Scientist: What surface does this nanobody cover on its target, a HIRAN domain-containing protein from Pseudomonadota?

The target is MNRRSFLSTLTALLGAGGASAATLSLGGQSNTEHRIELLRSPIAGFQYHDGETVWSQLRVADALQLIREADNVHDPRAVRVEWQGHILGYVPRLDNATISYLLDHQQNLQAYITALEESRNPWQRVTFTVHLAT

The starting binder is QVQLVESGGGLVQPGGSLRLSCAASGFSLSDYISSWVRQAPGEGFEWVSSILPDGFVLDGDSAKGRFTTSRDDAKNTLYLQMSNLQPEDTGVYYCATRPANGGNRDSESWGQGTQVTVSS

Predicted structure:
């Protein structure tokens, strides 16, 4: 994280999650919108998906998409984490009960990268937050 | 003509406070993701915080509980209010902006930085 060149990690797309919250604030009252942090977590399974392929493009503050995988045979509460259509991994099983429940109930969840780290431990590569937009 | 100018750095005693400013010209900060980034002597860059176009702030570990990031759209200026400063906060503080949407994102902008020194 702090030993990487931040310059090479600053380019990114603010994803679909941010757009849905912004539409309610067009009347100039955007600073009153409340986003409640629900989770600060590593991405599970980072080593098994597209993470290394897109690694050089990931940036802190990038929006992430949370995709409910209700038909996942290994975890009926699975929530996939994507960056610009690329699979990075999953919300960890120990943390996904609330997240999957809120997604199943059409709540507006927004997720952002908060840390990126070179590491041989895949659990240390990407840290993200999830917020409930009210 | 995009320009970012940081100010407000200086020498402060441990426990002190500083407010850094980053004045932007040539574009509107409310269209960009704006960040504070710092670099301690001999170290790499450390992300401090970001503010999204809609005003939502994401804090890094170093900002939690001590630093507050804000943006004044009328003045087109980004702020970092730092309190309870410690010697470990010494470094050059930069503001940086990048596009908030998917288009061509090669246009990152950085200021030249402002020095913060925390020492007795």
């Amino acid at each position: 994280m702090n030993r990487r060149s931040f310059l090479s990690t600053l380019t990114a797309l603010l994803g679909a999650g941010g757009a849905s919250a912004a539409t309610l604030s067009l009347g100039g009252q955007s600073n009153t919108e409340h986003r409640i942090e629900l989770l600060r977590s590593p991405i599970a399974g980072f080593q098994y998906h597209d993470g290394e392929t897109v690694w050089s493009q990931l940036r802190v503050a990038d929006a992430l998409q949370l995709i409910r995988e209700a038909d996942n045979v290994h975890d009926p509460r699975a929530v996939r984490v994507e960056w610009q259509g690329h699979i990075l991994g999953y919300v960890p099983r120990l943390d996904n009960a609330t997240i999957s429940y809120l997604l199943d109930h059409q709540q507006n969840l927004q997720a952002y990268i908060t840390a990126l780290e070179e590491s041989r431990n895949p659990w240390q590569r990407v840290t993200f937050t999830v917020h409930l937009a009210t | 003509q995009v320009q970012l100018v940081e100010s407000g750095g200086g020498l402060v005693q441990p426990g002190g406070s500083l407010r850094l400013s980053c004045a932007a010209s040539g574009f509107s900060l409310s269209d960009y993701i704006s960040s504070w980034v710092r670099q301690a002597p001999g170290e790499g860059f450390e992300w401090v915080s970001s503010i999204l176009p809609d005003g939502f702030v994401l804090d890094g570990d170093s900002a939690k509980g001590r630093f507050t990031t804000s943006r004044d759209d009328a003045k087109n200026t980004l702020y970092l209010q730092m309190s309870n400063l410690q010697p470990e906060d010494t470094g050059v503080y930069y503001c940086a902006t990048r596009p908030a949407n998917g288009g061509n994102r090669d246009s990152e902008s950085w200021g030249q930085g402002t020095q913060v020194t925390v020492s007795s």

Colleague: Its CDR2 lies against strands bearing target Arg35, Tyr112 and His131, while CDR3 meets the loop from Arg59 to Asp62. Framework residues also touch the target's Phe6, Leu7 and Leu10. Numbering is sequential along each chain, not by antibody convention. All structures and outcomes here are computed, and none is confirmed by experiment.

Scientist: What comes of changing the binder's phenylalanine 56 to leucine and asparagine 101 to glycine?

Colleague: Predicted binding is improved, and both changes stay. Leu56 keeps the ring's partners, target Arg35, Tyr112 and His131, while neither residue at 101 makes steady contact. The pose shifts, and binder Glu108 gains a salt bridge to target Arg59, which may help.

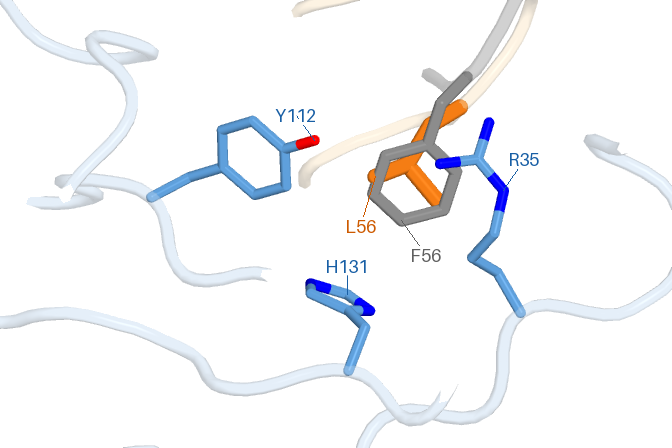
Phenylalanine 56 to leucine, with the old side chain gray, the new orange, and target Arg35, Tyr112 and His131 blue. In every panel, a dashed line is a polar contact in that particular model; the text goes by what most predictions agree on, which may be fewer bonds.

Scientist: From that running best, leucine 56 to aspartate and aspartate 59 to tryptophan?

Colleague: Predicted binding is greatly reduced, with no reliable pose. Burying a charge where leucine meets target Tyr112 is probably costly, and tryptophan could disturb binder Asp59's backbone hydrogen bond to target Arg40.

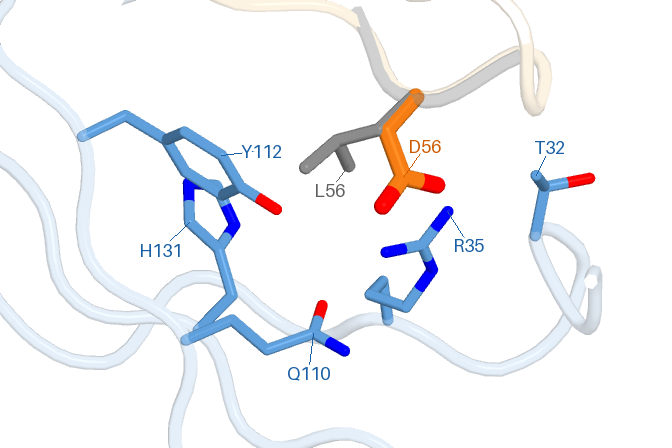
Leucine 56 to aspartate, overlaid on the earlier pose near target Arg35, Tyr112 and His131.

Scientist: In CDR3, arginine 98 to histidine with glycine 102 to valine?

Colleague: Predicted binding is sharply reduced, and the placement becomes uncertain. Binder Arg98 lies against target Arg59, hydrogen-bonds to Val60's backbone and pairs with Asp62. Histidine, shorter and mostly neutral, is unlikely to do all that. Valine may also crowd a spot where glycine only grazes the target.

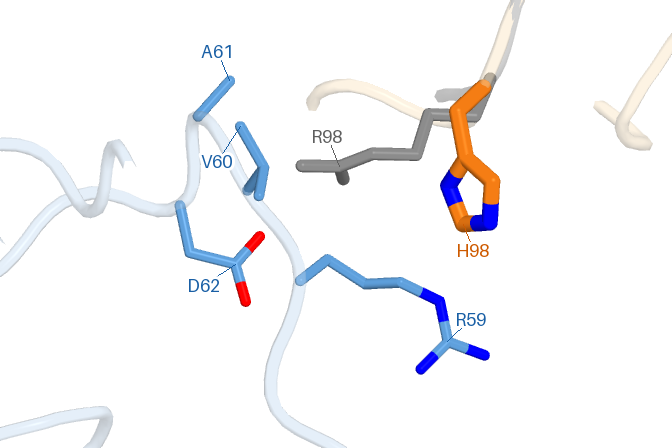
Arginine 98 to histidine, overlaid on the earlier pose beside target Arg59 through Asp62.

Scientist: How about glycine 103 to threonine and glutamate 108 to aspartate?

Colleague: This round improves predicted binding and becomes the running best. Threonine rests on target Trp83, where glycine had no lasting contact, and the shorter Asp108 keeps the salt bridge to target Arg59. The added packing may outweigh binder Arg98 now sitting near Arg59's like charge.

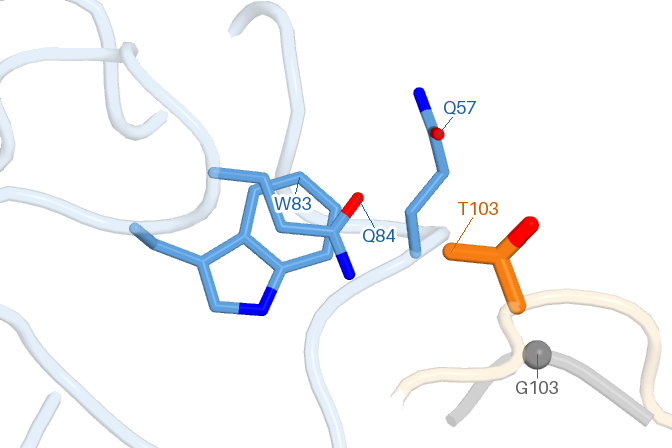
Glycine 103 to threonine, with target Gln57, Trp83 and Gln84.

Scientist: Aspartate 54 to glutamine and aspartate 59 to glutamine?

Colleague: Predicted binding is much reduced. Position 54 trades its salt bridge with target Arg35 for a hydrogen bond to Tyr112, while 59 keeps its backbone bond. Binder Asp61 picks up target Arg40 in the shifted pose, but that apparently cannot offset removing two acids near arginines.

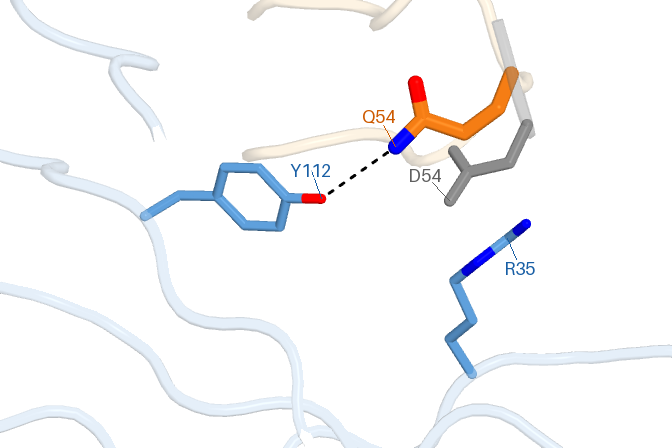
Aspartate 54 to glutamine, with target Arg35 and Tyr112.

Scientist: Arginine 98 to glutamine, together with arginine 105 to tryptophan?

Colleague: Predicted binding is heavily reduced, and no dependable pose emerges. Glutamine cannot form a salt bridge with target Asp62. Binder Arg105 leans on target Arg59 and hydrogen-bonds to the backbone of Ser56 and Leu58, which a rigid indole would struggle to copy.

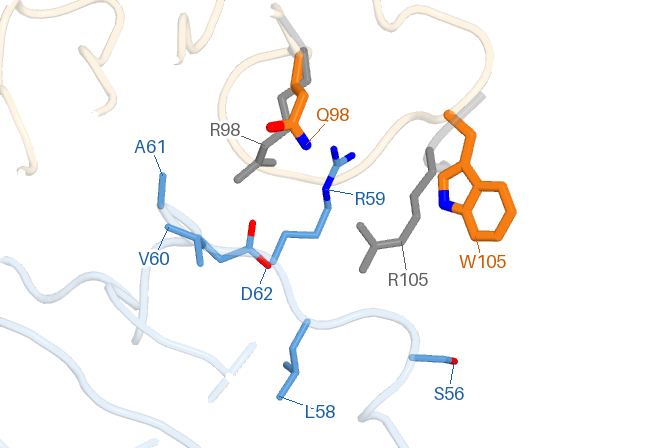
Arginine 98 to glutamine and arginine 105 to tryptophan, overlaid on the earlier pose near target Ser56 and Leu58 through Asp62.

Scientist: What about leucine 52 to proline and glycine 101 to tyrosine?

Colleague: That reduces predicted binding substantially. Proline still meets target Tyr112, tyrosine only brushes Gln84 as glycine does, and binder Asp54 even gains hydrogen bonds to target Gln110 and Tyr112. The contacts don't explain the loss, though both changes restrict the backbone.

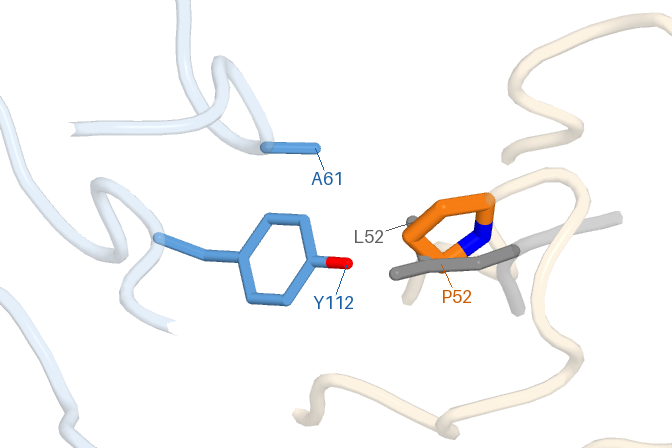
Leucine 52 to proline, with target Ala61 and Tyr112.

Scientist: Leucine 56 to valine and glycine 101 to glutamine?

Colleague: Predicted binding is reduced by a wide margin. Valine keeps target Arg35 and Tyr112 but loses His131, perhaps because it is too short. Glutamine adds nothing to the faint contact with target Gln84.

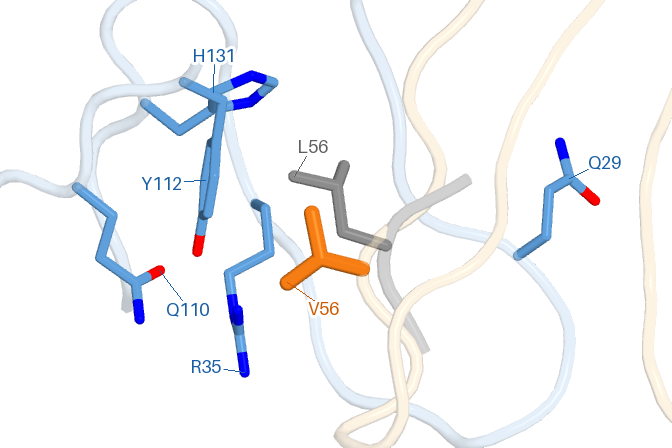
Leucine 56 to valine, with target Arg35, Tyr112 and His131.

Scientist: Serine 50 to methionine, with arginine 105 to tyrosine?

Colleague: Predicted binding is strongly reduced, leaving the pose unresolved. Serine just skims target Ala61, so methionine may lack room, and tyrosine probably cannot reproduce arginine's bonds to the target backbone.

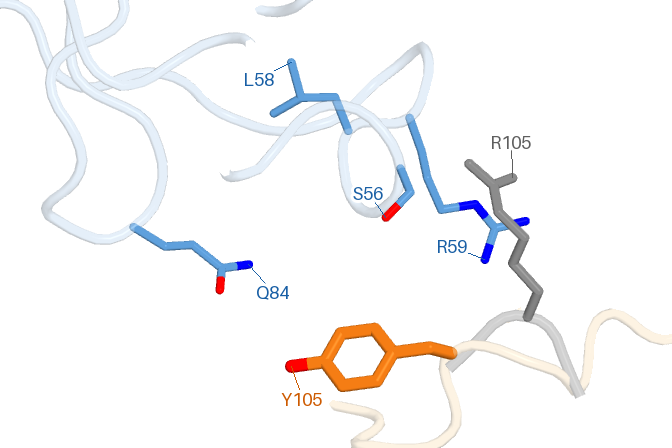
Arginine 105 to tyrosine, overlaid on the earlier pose near target Ser56, Leu58, Arg59 and Gln84.

Scientist: And leucine 56 to serine with arginine 98 to glycine?

Colleague: There is a large reduction in predicted binding, and no trustworthy pose. Serine offers little nonpolar surface to target Tyr112, and glycine has no side chain for Val60 or Asp62, so both patches probably suffer.

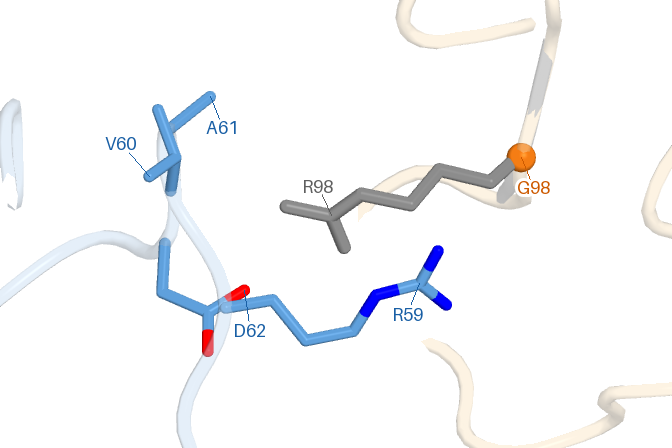
Arginine 98 to glycine, overlaid on the earlier pose beside target Arg59 through Asp62.

Scientist: Leucine 56 back to phenylalanine, and aspartate 108 back to glutamate?

Colleague: Predicted binding is greatly reduced. Both positions keep their partners, but the pose moves, binder Thr103 leaves target Trp83, and the framework meets target Arg3. The larger side chains may seat the binder less well, though their effects can't be separated.

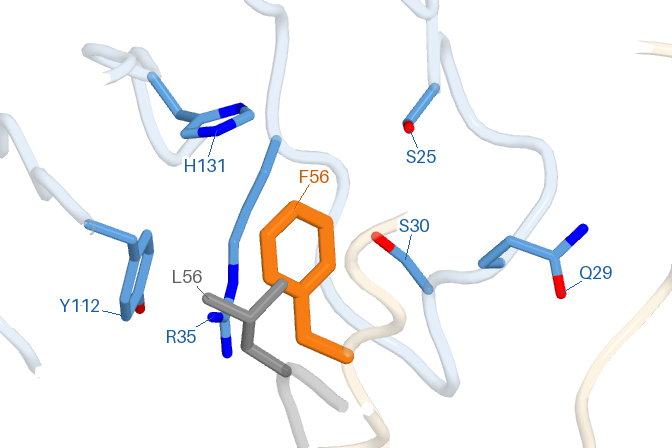
Leucine 56 to phenylalanine, with target Arg35, Tyr112 and His131.

Scientist: Serine 34 to alanine in CDR1, and proline 99 to arginine in CDR3?

Colleague: Predicted binding is improved, making this the running best. Neither position touches the target steadily, before or after, so direct contacts give no explanation. The pose shifts, possibly because the loops settle differently.

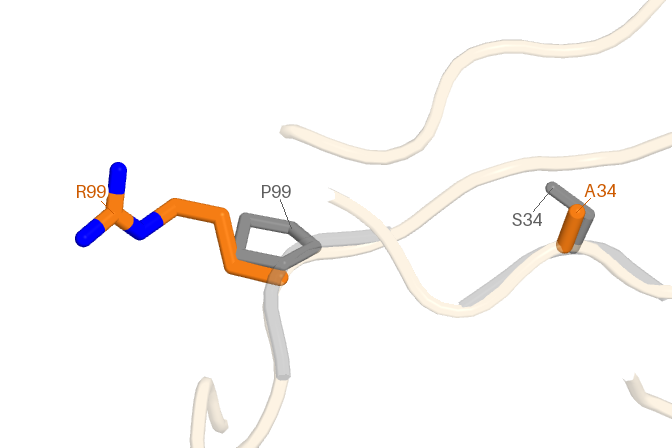
Serine 34 to alanine and proline 99 to arginine, with no target residue close enough to draw.

Scientist: Leucine 58 to lysine and arginine 105 to isoleucine?

Colleague: Predicted binding is sharply reduced, without a convincing pose. Lysine brings charge to a spot where leucine nestles against target Ala61 and Tyr112, and isoleucine's side chain cannot hydrogen-bond to target Leu58. Either could be responsible.

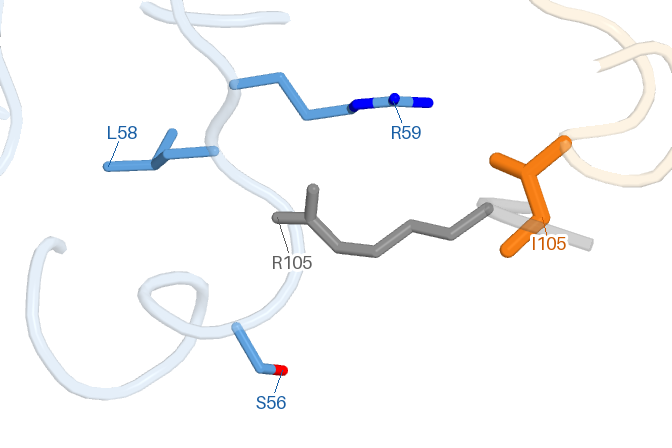
Arginine 105 to isoleucine, overlaid on the earlier pose near target Ser56, Leu58 and Arg59.

Scientist: Leucine 56 to asparagine, with threonine 103 to valine?

Colleague: Predicted binding is much reduced, and the binder finds no clear position. Asparagine is close to leucine in size but polar, probably a poor match for target Tyr112. Valine removes the hydroxyl from a threonine that now touches target Gln57 as well as Trp83.

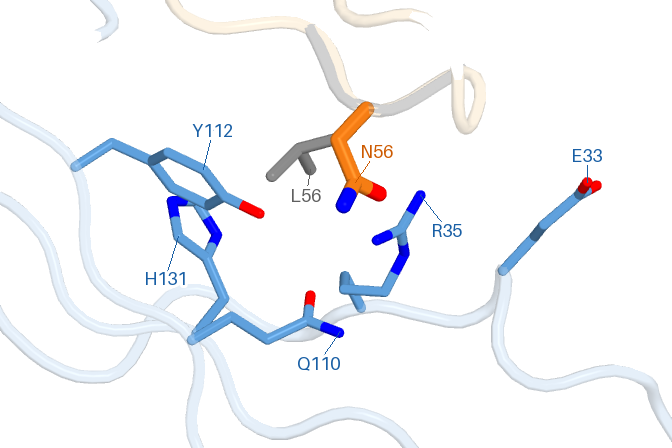
Leucine 56 to asparagine, overlaid on the earlier pose near target Arg35, Tyr112 and His131.

Scientist: Leucine 52 to phenylalanine and glycine 102 to aspartate?

Colleague: This reduces predicted binding heavily, with the pose in doubt. A ring may be too bulky where leucine meets target Tyr112. Although Gly102 grazes target Arg59, any attraction to aspartate fails to rescue the pair.

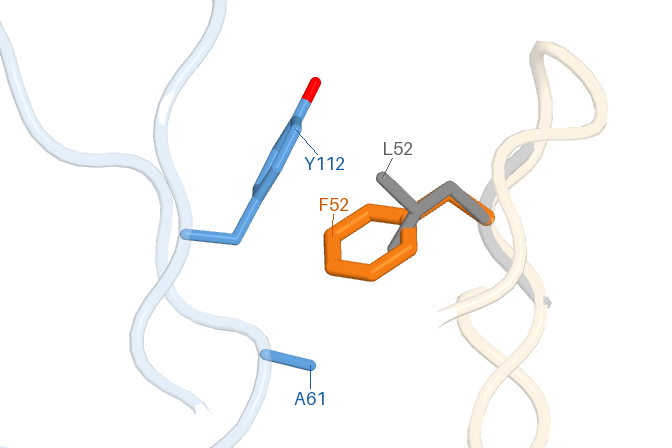
Leucine 52 to phenylalanine, overlaid on the earlier pose near target Ala61 and Tyr112.

Scientist: Which design is best overall?

Colleague: The one carrying Ala34, Leu56, Arg99, Gly101, Thr103 and Asp108. Its modelled interface is confident, and predicted binding is greatly improved over the start.

Its sequence is QVQLVESGGGLVQPGGSLRLSCAASGFSLSDYIASWVRQAPGEGFEWVSSILPDGLVLDGDSAKGRFTTSRDDAKNTLYLQMSNLQPEDTGVYYCATRRAGGTNRDSDSWGQGTQVTVSS

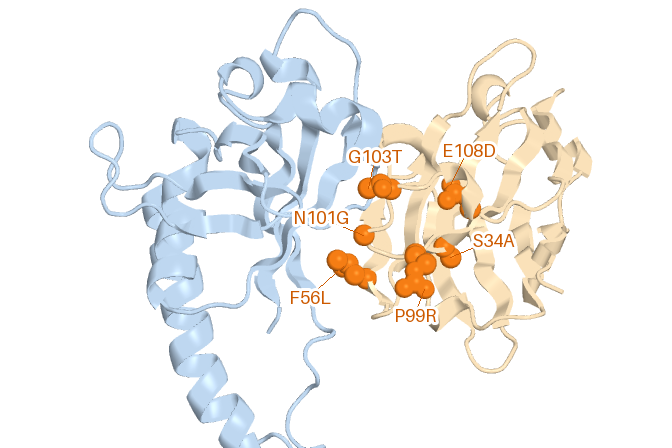
The final complex, with the target pale blue, the binder pale orange, and side chains that differ from the start as orange spheres.

Scientist: So what does this target want from a binder?

Colleague: Changes came in pairs, so individual roles are inferred. On the strands, the predictions favor binder leucines at 52, 56 and 58 around target Tyr112, and Asp54 against target Arg35. Binder Trp47 covers target Val60 and Thr114, and binder Lys64 pairs with target Glu37.

At the loop, they favor binder Arg98 reaching target Asp62 and Val60's backbone, Arg105 bonding to target Leu58's backbone, and Asp108 facing target Arg59. Nearby, binder Thr103 rests on target Gln57 and Trp83, and Gly101 makes a backbone hydrogen bond to target Gln84.

They argue against replacing Arg98, Arg105 or Asp54, adding side chains at 101 or 102, or making the three leucines polar, smaller or bulkier.